The target was a ribonucleoside-diphosphate reductase from Micromonospora, or possibly one domain of it. Its binding site was a largely nonpolar surface formed by two helices and the loops next to them.

Target sequence: MAEAAELAHRGGDRTMTDPEQRVPASQRRPGSTVEFVLDGTEGRLITAVAPDGRLTHVDLRVDKHGSTLAGLTEALSIAVTTGLRAGAPVSAFVTELWQTRYTPAGRTDDPEVPEATSLGDYLARRLHHLAVERPHDGAPRRPAVGAAADRARTGTR

The starting design was a minibinder of 71 residues: DPEYDRLKKEFEEVIAKSKSPAGIEFGYRLLERLERRFNEVVGNPKELTLIFQVMGIRDRVLGVVLKAFDN

Here is the predicted structure of the unmutated complex.
């Protein structure tokens, strides 16, 4: 039967399941890519925001593919992304990663982060910049009234 | 390896505090990734040191993730 022969040579199954066709184009949100060198290690940080401006993707990579560092950095990215999508505030990750120490550490070529004590610290500093520019939390505030549950503060700044 | 066993136990204690089946599943998948890397580099002191340093950080990061799942 000709069908069995085609199945046996289905290397094309991979081409028939194009990953981009399984992900609608609308899910390819505008992203930022920052390339960096930290103490001689090249890497990049890929971030993306949802339509409401909330950070929903964080992918820190190093150019040492297959290395322990690359695998650990990928696992960190997955954890941060997963937490953000589950509603974790960006600031919680900044707190836990800030000034963590592991190699590579030292100078970077990134003007926003001239020095970092680890890839985790580098990520924390970049996330901090993003959180300052796009503040948000998982719960809505009453922006028109601020702390207006306290009547005395309605209309103040 | 007694340092790895200690760090794994700490990781598992963080997972055990989660109330969310999805969070628990994520925690064990993350631990499995770390354990696979550890087993790949057993016998390489520099790579083991890096794993141990990062696992301590991952414990705290995992705690943030699981708290989000629990909320």
């Amino acid at each position: 039967m000709a069908e069995a022969a085609e199945l046996a040579h289905r290397g094309g199954d991979r081409t028939m399941t194009d990953p981009e066709q399984r992900v609608p184009a609308s899910q390819r949100r505008p992203g930022s890519t920052v390339e960096f060198v930290l103490d001689g290690t090249e890497g990049r940080l890929i971030t993306a925001v949802a339509p409401d401006g909330r950070l929903t993707h964080v992918d820190l990579r190093v150019d040492k593919h297959g290395s322990t560092l690359a695998g650990l950095t990928e696992a960190l990215s997955i954890a941060v992304t997963t937490g953000l999508r589950a509603g974790a505030p960006v600031s919680a990750f900044v707190t836990e990663l800030w000034q963590t120490r592991y190699t590579p550490a030292g100078r970077t070529d990134d003007p926003e982060v001239p020095e970092a004590t680890s890839l985790g610290d580098y990520l924390a500093r970049r996330l901090h910049h993003l959180a300052v520019e796009r503040p948000h939390d998982g719960a809505p505030r009453r922006p028109a009234v601020g702390a207006a549950a306290d009547r005395a503060r309605t209309g103040t700044r | 390896d007694p340092e790895y066993d200690r760090l794994k136990k700490e990781f598992e204690e963080v997972i055990a505090k989660s109330k969310s089946p999805a969070g628990i599943e994520f925690g064990y998948r993350l631990l499995e990734r770390l354990e696979r890397r550890f087993n790949e580099v057993v016998g390489n002191p520099k790579e083991l040191t890096l794993i141990f340093q990062v696992m301590g950080i991952r414990d705290r990061v995992l705690g943030v993730v699981l708290k989000a799942f629990d909320n």

All structures and binding outcomes here were predicted from modelled interfaces, not measured.

The site ran along one target helix from Thr68 to Ala86, turned into a second carrying Phe93, Glu96 and Leu97, and ended in a loop bearing Tyr102. The binder laid its third helix along this surface, from Glu47 to Phe69, while its second helix contributed Phe26, Arg33 and Arg37. Each new design was made from the running best and compared with it.

The first design carried Gln53→Arg in the binder's third helix, and its predicted affinity was lower. Glutamine had rested against the target's Tyr102, and arginine did the same. The longer side chain brought a positive charge without finding a new partner, although the contacts alone did not explain the loss. Gln53 stayed.

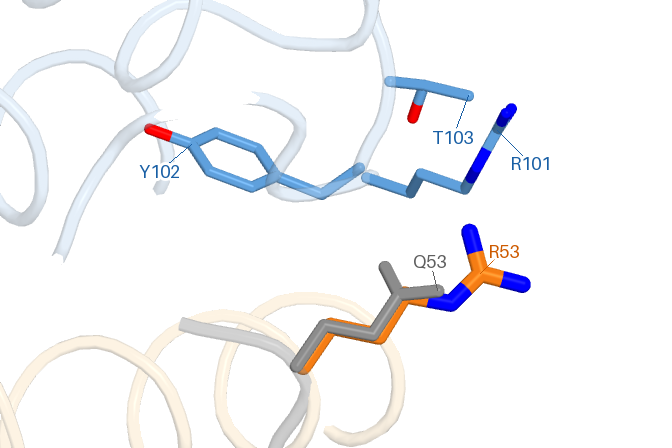
Gln53→Arg is shown beside the target's Arg101, Tyr102 and Thr103, with the old side chain in gray, the new one in orange and target residues in blue. Each close-up shows one of several predicted models, with close polar atoms joined by dashes; the text counts only contacts that most of the models share.

With Phe26→Tyr, in the second helix, computed binding went down. Phenylalanine had covered the target's Ile78, Ala79 and Thr82. Tyrosine no longer touched Ile78, and the salt bridge from the binder's Arg33 to the target's Glu74 also disappeared. A hydroxyl is costly to bury without a hydrogen-bond partner, so it may have pushed the ring into a poorer position. Phenylalanine was retained.

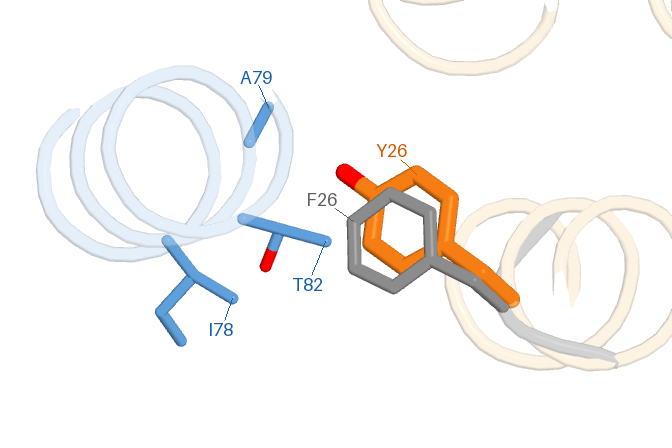
Phe26→Tyr is shown with the target's Ile78, Ala79 and Thr82.

Phe11→His, in the first helix, gave a design that was expected to be a stronger binder. Neither side chain made steady contact with the target, so the interface offered no direct explanation. An effect on how the binder's own helices sat together was possible but unproven. This design became the running best.

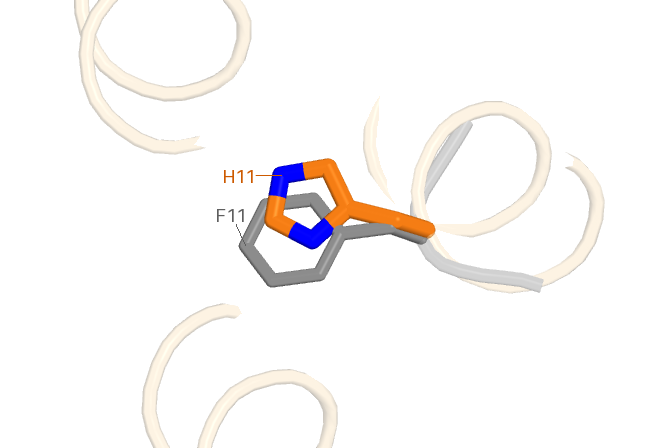
Phe11→His is shown with no target residue near enough to draw.

The next design combined Val65→Asp/Ala68→Leu near the end of the third helix, and predicted affinity was far lower. Val65 had nestled against the target's Ala79, Gly83 and Phe93, and Ala68 against its Ala86 and Ala88. The mutant could not be placed reliably on the target, so its contacts were unknown. A carboxylate in a nonpolar hollow and a bulky leucine in a narrow space were both plausible causes, but the pair could not separate them. Both mutations were dropped.

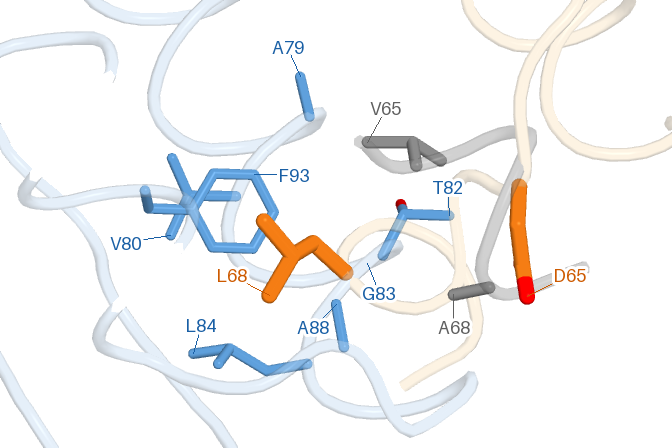
Val65→Asp/Ala68→Leu is laid onto the earlier design's pose, among target residues including Ala79, Gly83, Ala88 and Phe93.

Ala68→Ile, on its own, was inferior by the score. Isoleucine kept alanine's contacts with the target's Ala86 and Ala88 and also reached Gly87, but the binder's Val65 lost touch with the target's Ala79. The branched side chain may have propped this end of the helix away from the surface, gaining contact locally at a neighbour's expense. Ala68 remained.

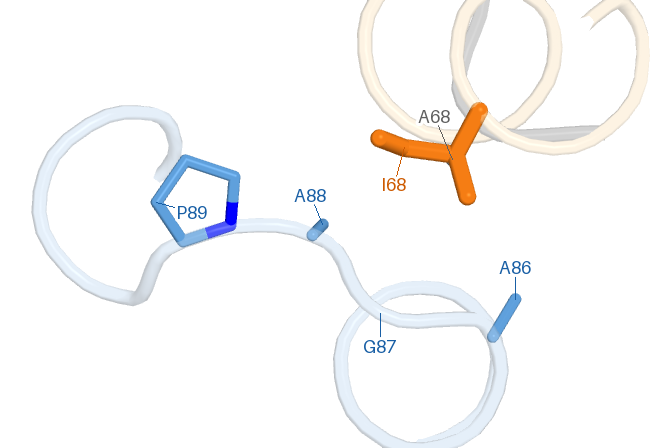
Ala68→Ile is shown by the target's Ala86, Gly87, Ala88 and Pro89, with the old binder laid onto the new pose.

After Val65→Ile, computed binding went down sharply. Isoleucine met the same target residues as valine, namely Ala79, Gly83 and Phe93, while one turn away the binder's Val61 parted from the target's Leu76. Glycine and alanine let helices approach each other closely, and such a fit probably left little room for even one more methylene group. The running best kept its valine.

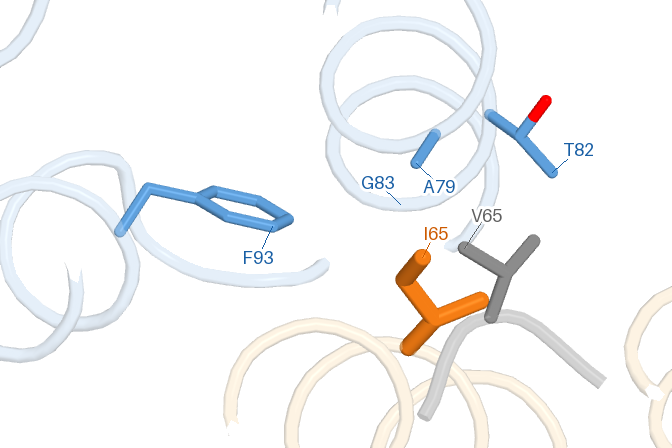
Val65→Ile is shown against the target's Ala79, Thr82, Gly83 and Phe93.

The design with Val61→Leu, also in the third helix, was expected to be a weaker binder. Valine had touched the target's Leu76, Phe93 and Leu97. Leucine added Ala79 and Glu96 to these, but the binder shifted on the target. Making room for the larger side chain may have cost more in this setting than its wider reach returned, and the mutation was not kept.

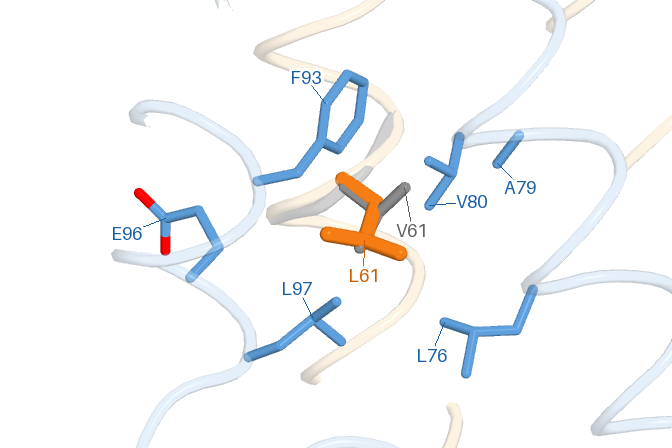
Val61→Leu is shown among target residues including Leu76, Ala79, Phe93 and Leu97, with the old binder laid onto the new pose.

Arg37→Ile/Ile51→Phe changed the second and third helices together, and predicted affinity was higher. In the running best, Arg37 had hydrogen-bonded to the backbone of the target's Gly66 and Ser67, and both old side chains had leaned on its Thr68. Ile37 instead lay against the target's Gly71 and Leu72, and Phe51 also settled on Leu72. Elsewhere, the binder's Arg33 gained contact with the target's Ala75, and its Val41 with Thr68. Enclosing Leu72 in nonpolar side chains seemed to outweigh the lost hydrogen bonds, though neither mutation could be credited alone. Both were carried forward.

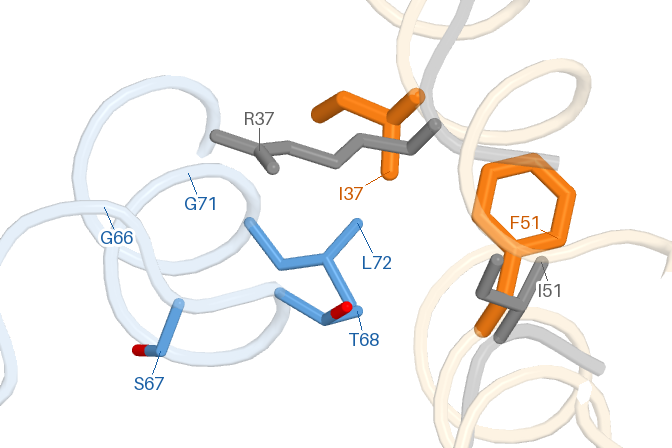
Arg37→Ile/Ile51→Phe is shown with the target's Gly66, Ser67, Thr68, Gly71 and Leu72.

With Arg58→Ile, in the middle of the third helix, computed binding went up. In the running best, arginine had touched only the target's Ala75, whereas isoleucine reached both Ala75 and Leu76. A compact hydrocarbon probably suited this nonpolar patch better than a long, charged side chain. The gain came even though the binder's Leu50 drew away from the target's Leu72 and its Arg60 packed less closely against Glu96. Ile58 joined the running best.

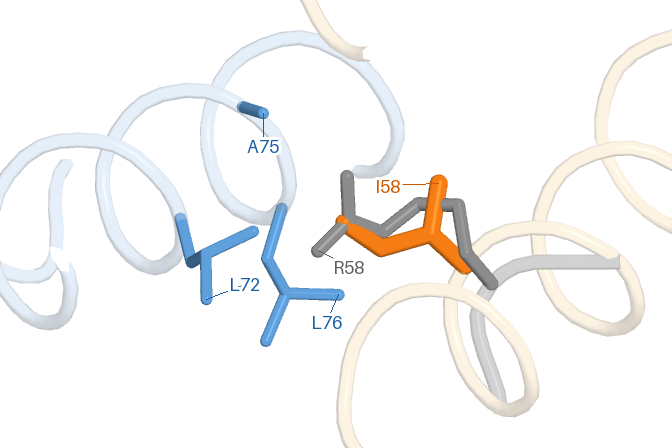
Arg58→Ile is shown facing the target's Leu72, Ala75 and Leu76.

Val61→Leu was then made in this new background, and predicted affinity was about the same. Valine had contacted the target's Leu76 and Phe93. Leucine gave up Leu76, kept Phe93 and picked up Ala79, Glu96 and Leu97, while the binder's Arg60 regained its packing with Glu96. The cost of leucine therefore appeared to depend on the surrounding residues, but in neither setting did its extra contacts bring a benefit. Val61 stayed.

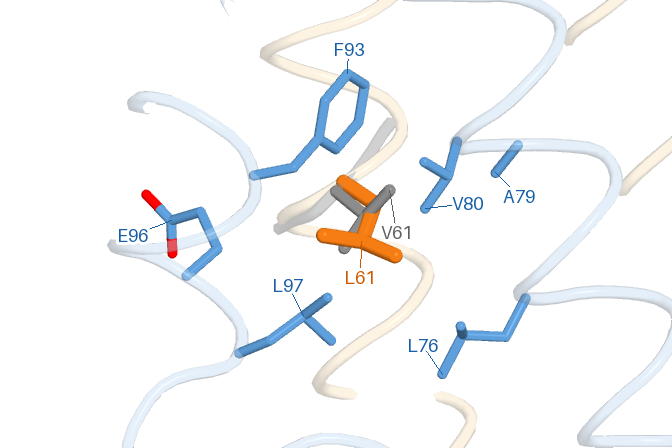
Val61→Leu is shown with the target's Leu76, Ala79, Val80, Phe93, Glu96 and Leu97.

Glu47→Leu, near the start of the third helix, left computed binding essentially unchanged. Glutamate had formed a hydrogen bond with the target's Thr68, which leucine only grazed. That bond probably contributed little overall, as often happens at the rim of an interface, where water competes for polar groups. The mutation was not adopted.

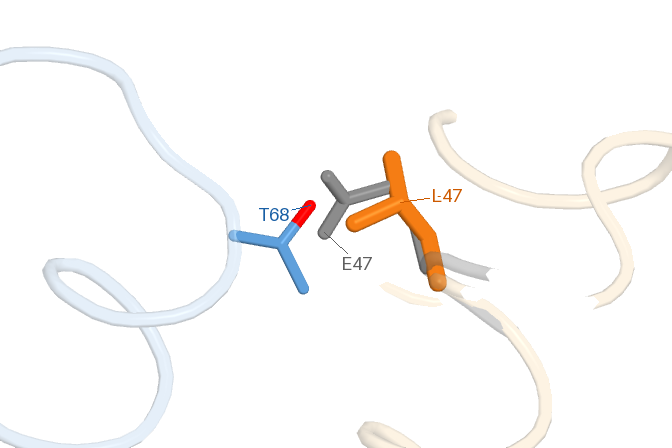
Glu47→Leu is shown next to the target's Thr68.

The pair Asp1→Asn/Thr49→Ile was about level with the running best by the score. Position 1 lay at the binder's amino terminus and position 49 in its third helix. Neither engaged the target steadily before or after mutation, which fitted the neutral result, and both original residues were kept.

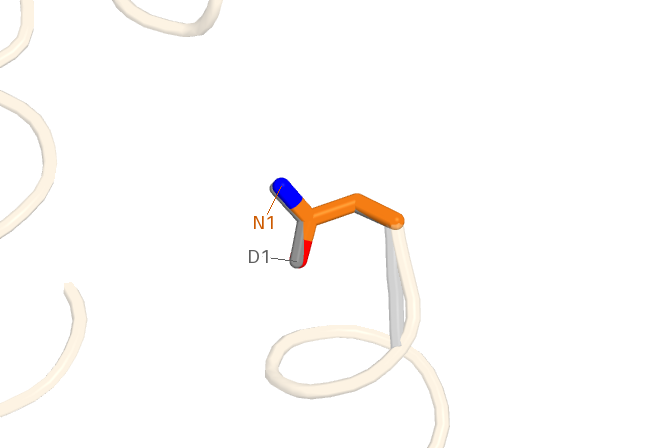
Asp1→Asn is shown with the old binder laid onto the new pose and no target residue close enough to draw.

Ile37→Tyr, in the second helix, was expected to bind about as strongly as the running best. Tyrosine preserved isoleucine's contacts with the target's Gly71 and Leu72 and added a hydrogen bond to the Gly71 backbone. The new bond may only have repaid the cost of stripping water from the hydroxyl. The position appeared to accept either side chain, and Ile37 remained.

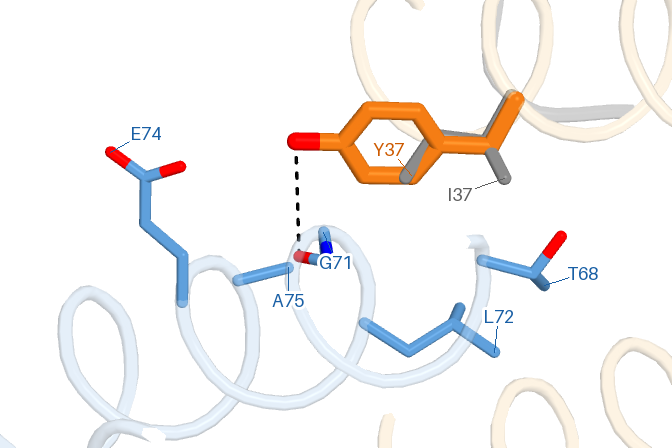
Ile37→Tyr is shown with the target's Thr68, Gly71, Leu72, Glu74 and Ala75.

For Leu30→Val, also in the second helix, predicted affinity hardly moved. Leucine had only brushed the target's Ala75 and Ala79, and the shorter valine made no lasting contact. There was apparently little to lose at this position, and the running best kept Leu30.

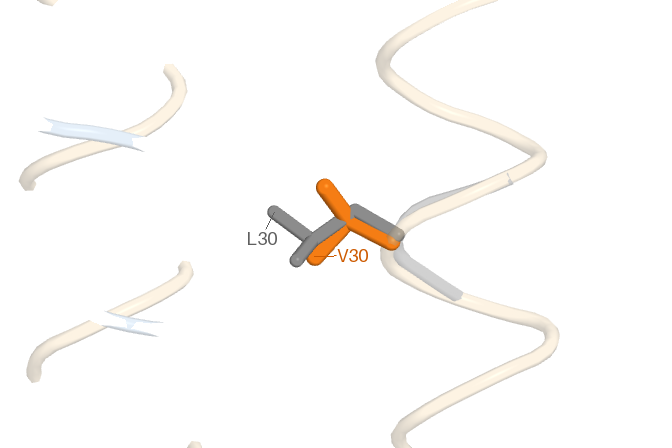
Leu30→Val is shown with the old binder laid onto the new pose and no target residue within drawing range.

Phe26→Thr/Val61→Arg altered both contacting helices, and the design was expected to be a much weaker binder. Threonine held on to the target's Thr82 but lost the ring's contacts with Ile78 and Ala79. Arginine left valine's partners, Leu76 and Phe93, and formed a salt bridge with the target's Glu96. The new charge pair seemingly could not make up for the loss of nonpolar packing, although each mutation's share was unknown. Neither was kept.

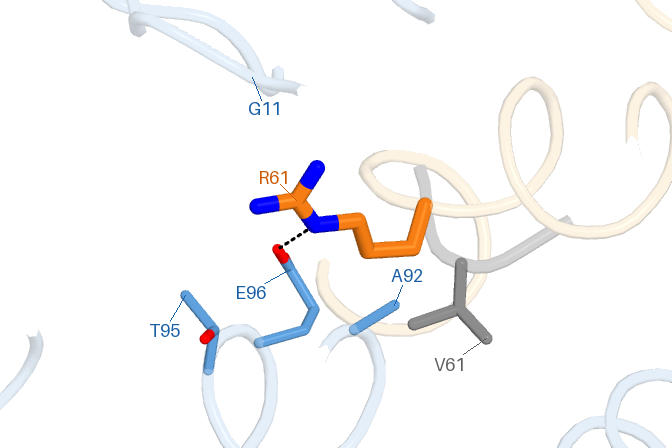
Val61→Arg is shown with the target's Gly11, Ala92, Thr95 and Glu96, the old binder having been laid onto the new pose.

With Lys46→Asp/Asp59→Ile, both in the third helix, computed binding stayed about where it was. Neither position held a steady contact with the target in either design. The binder's Val61 gained contact with the target's Ala79, to no evident benefit, and the running best was unchanged.

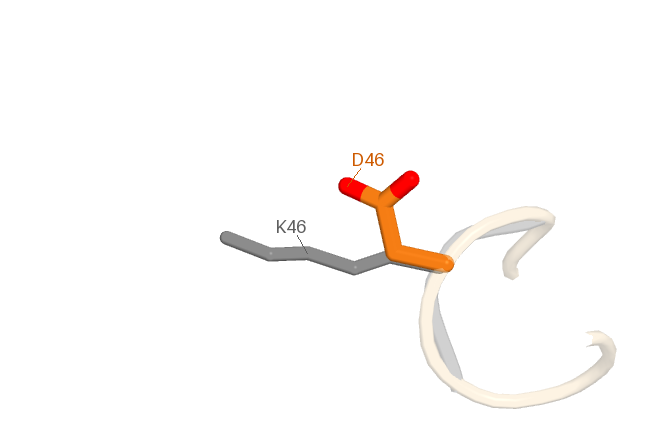
Lys46→Asp is shown without target residues, none being near enough to draw.

The best design overall carried Phe11→His/Arg37→Ile/Ile51→Phe/Arg58→Ile. Its predicted affinity was far higher than that of the starting design, and its interface was modelled with confidence.

Final sequence: DPEYDRLKKEHEEVIAKSKSPAGIEFGYRLLERLERIFNEVVGNPKELTLFFQVMGIIDRVLGVVLKAFDN

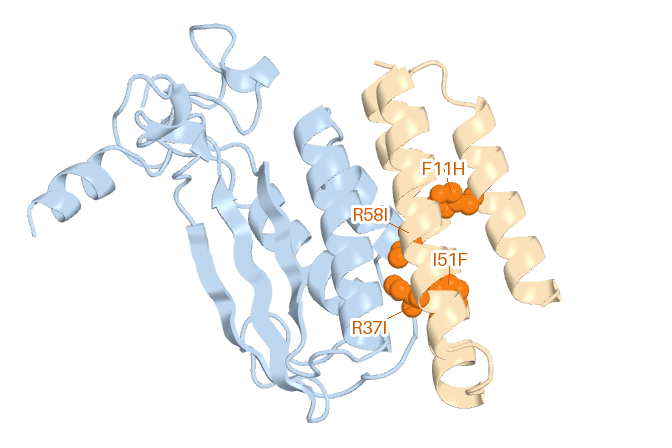
The whole final complex is shown with the target in pale blue, the binder in pale orange and the side chains that differ from the start as orange spheres.

Taken together, the predictions favored a continuous nonpolar face across the binder's second and third helices. Around the target's Leu72, Ala75 and Leu76, they preferred hydrophobic side chains to arginine, with Ile37 and Phe51 as a pair and Ile58 on its own. The binder's Leu50, Val54 and Ile57, which were never varied, joined Gln53 around the target's Tyr102. Salt bridges from the binder's Arg33 to the target's Glu74 and from its Arg60 to Glu96 flanked the nonpolar face. His11 was also favored, for reasons the contacts did not reveal.

Toward the target's Ala79, Gly83, Ala86 and Phe93, the predictions favored a close fit, with phenylalanine at binder position 26, small nonpolar side chains at 61 and 65, and alanine at 68. They argued against extra bulk at 68 and especially 65, tyrosine at 26 and arginine at 53, while leucine at 61 was neutral at best. Charges at 61 and 65 also looked worth avoiding, though each was tested only alongside another mutation.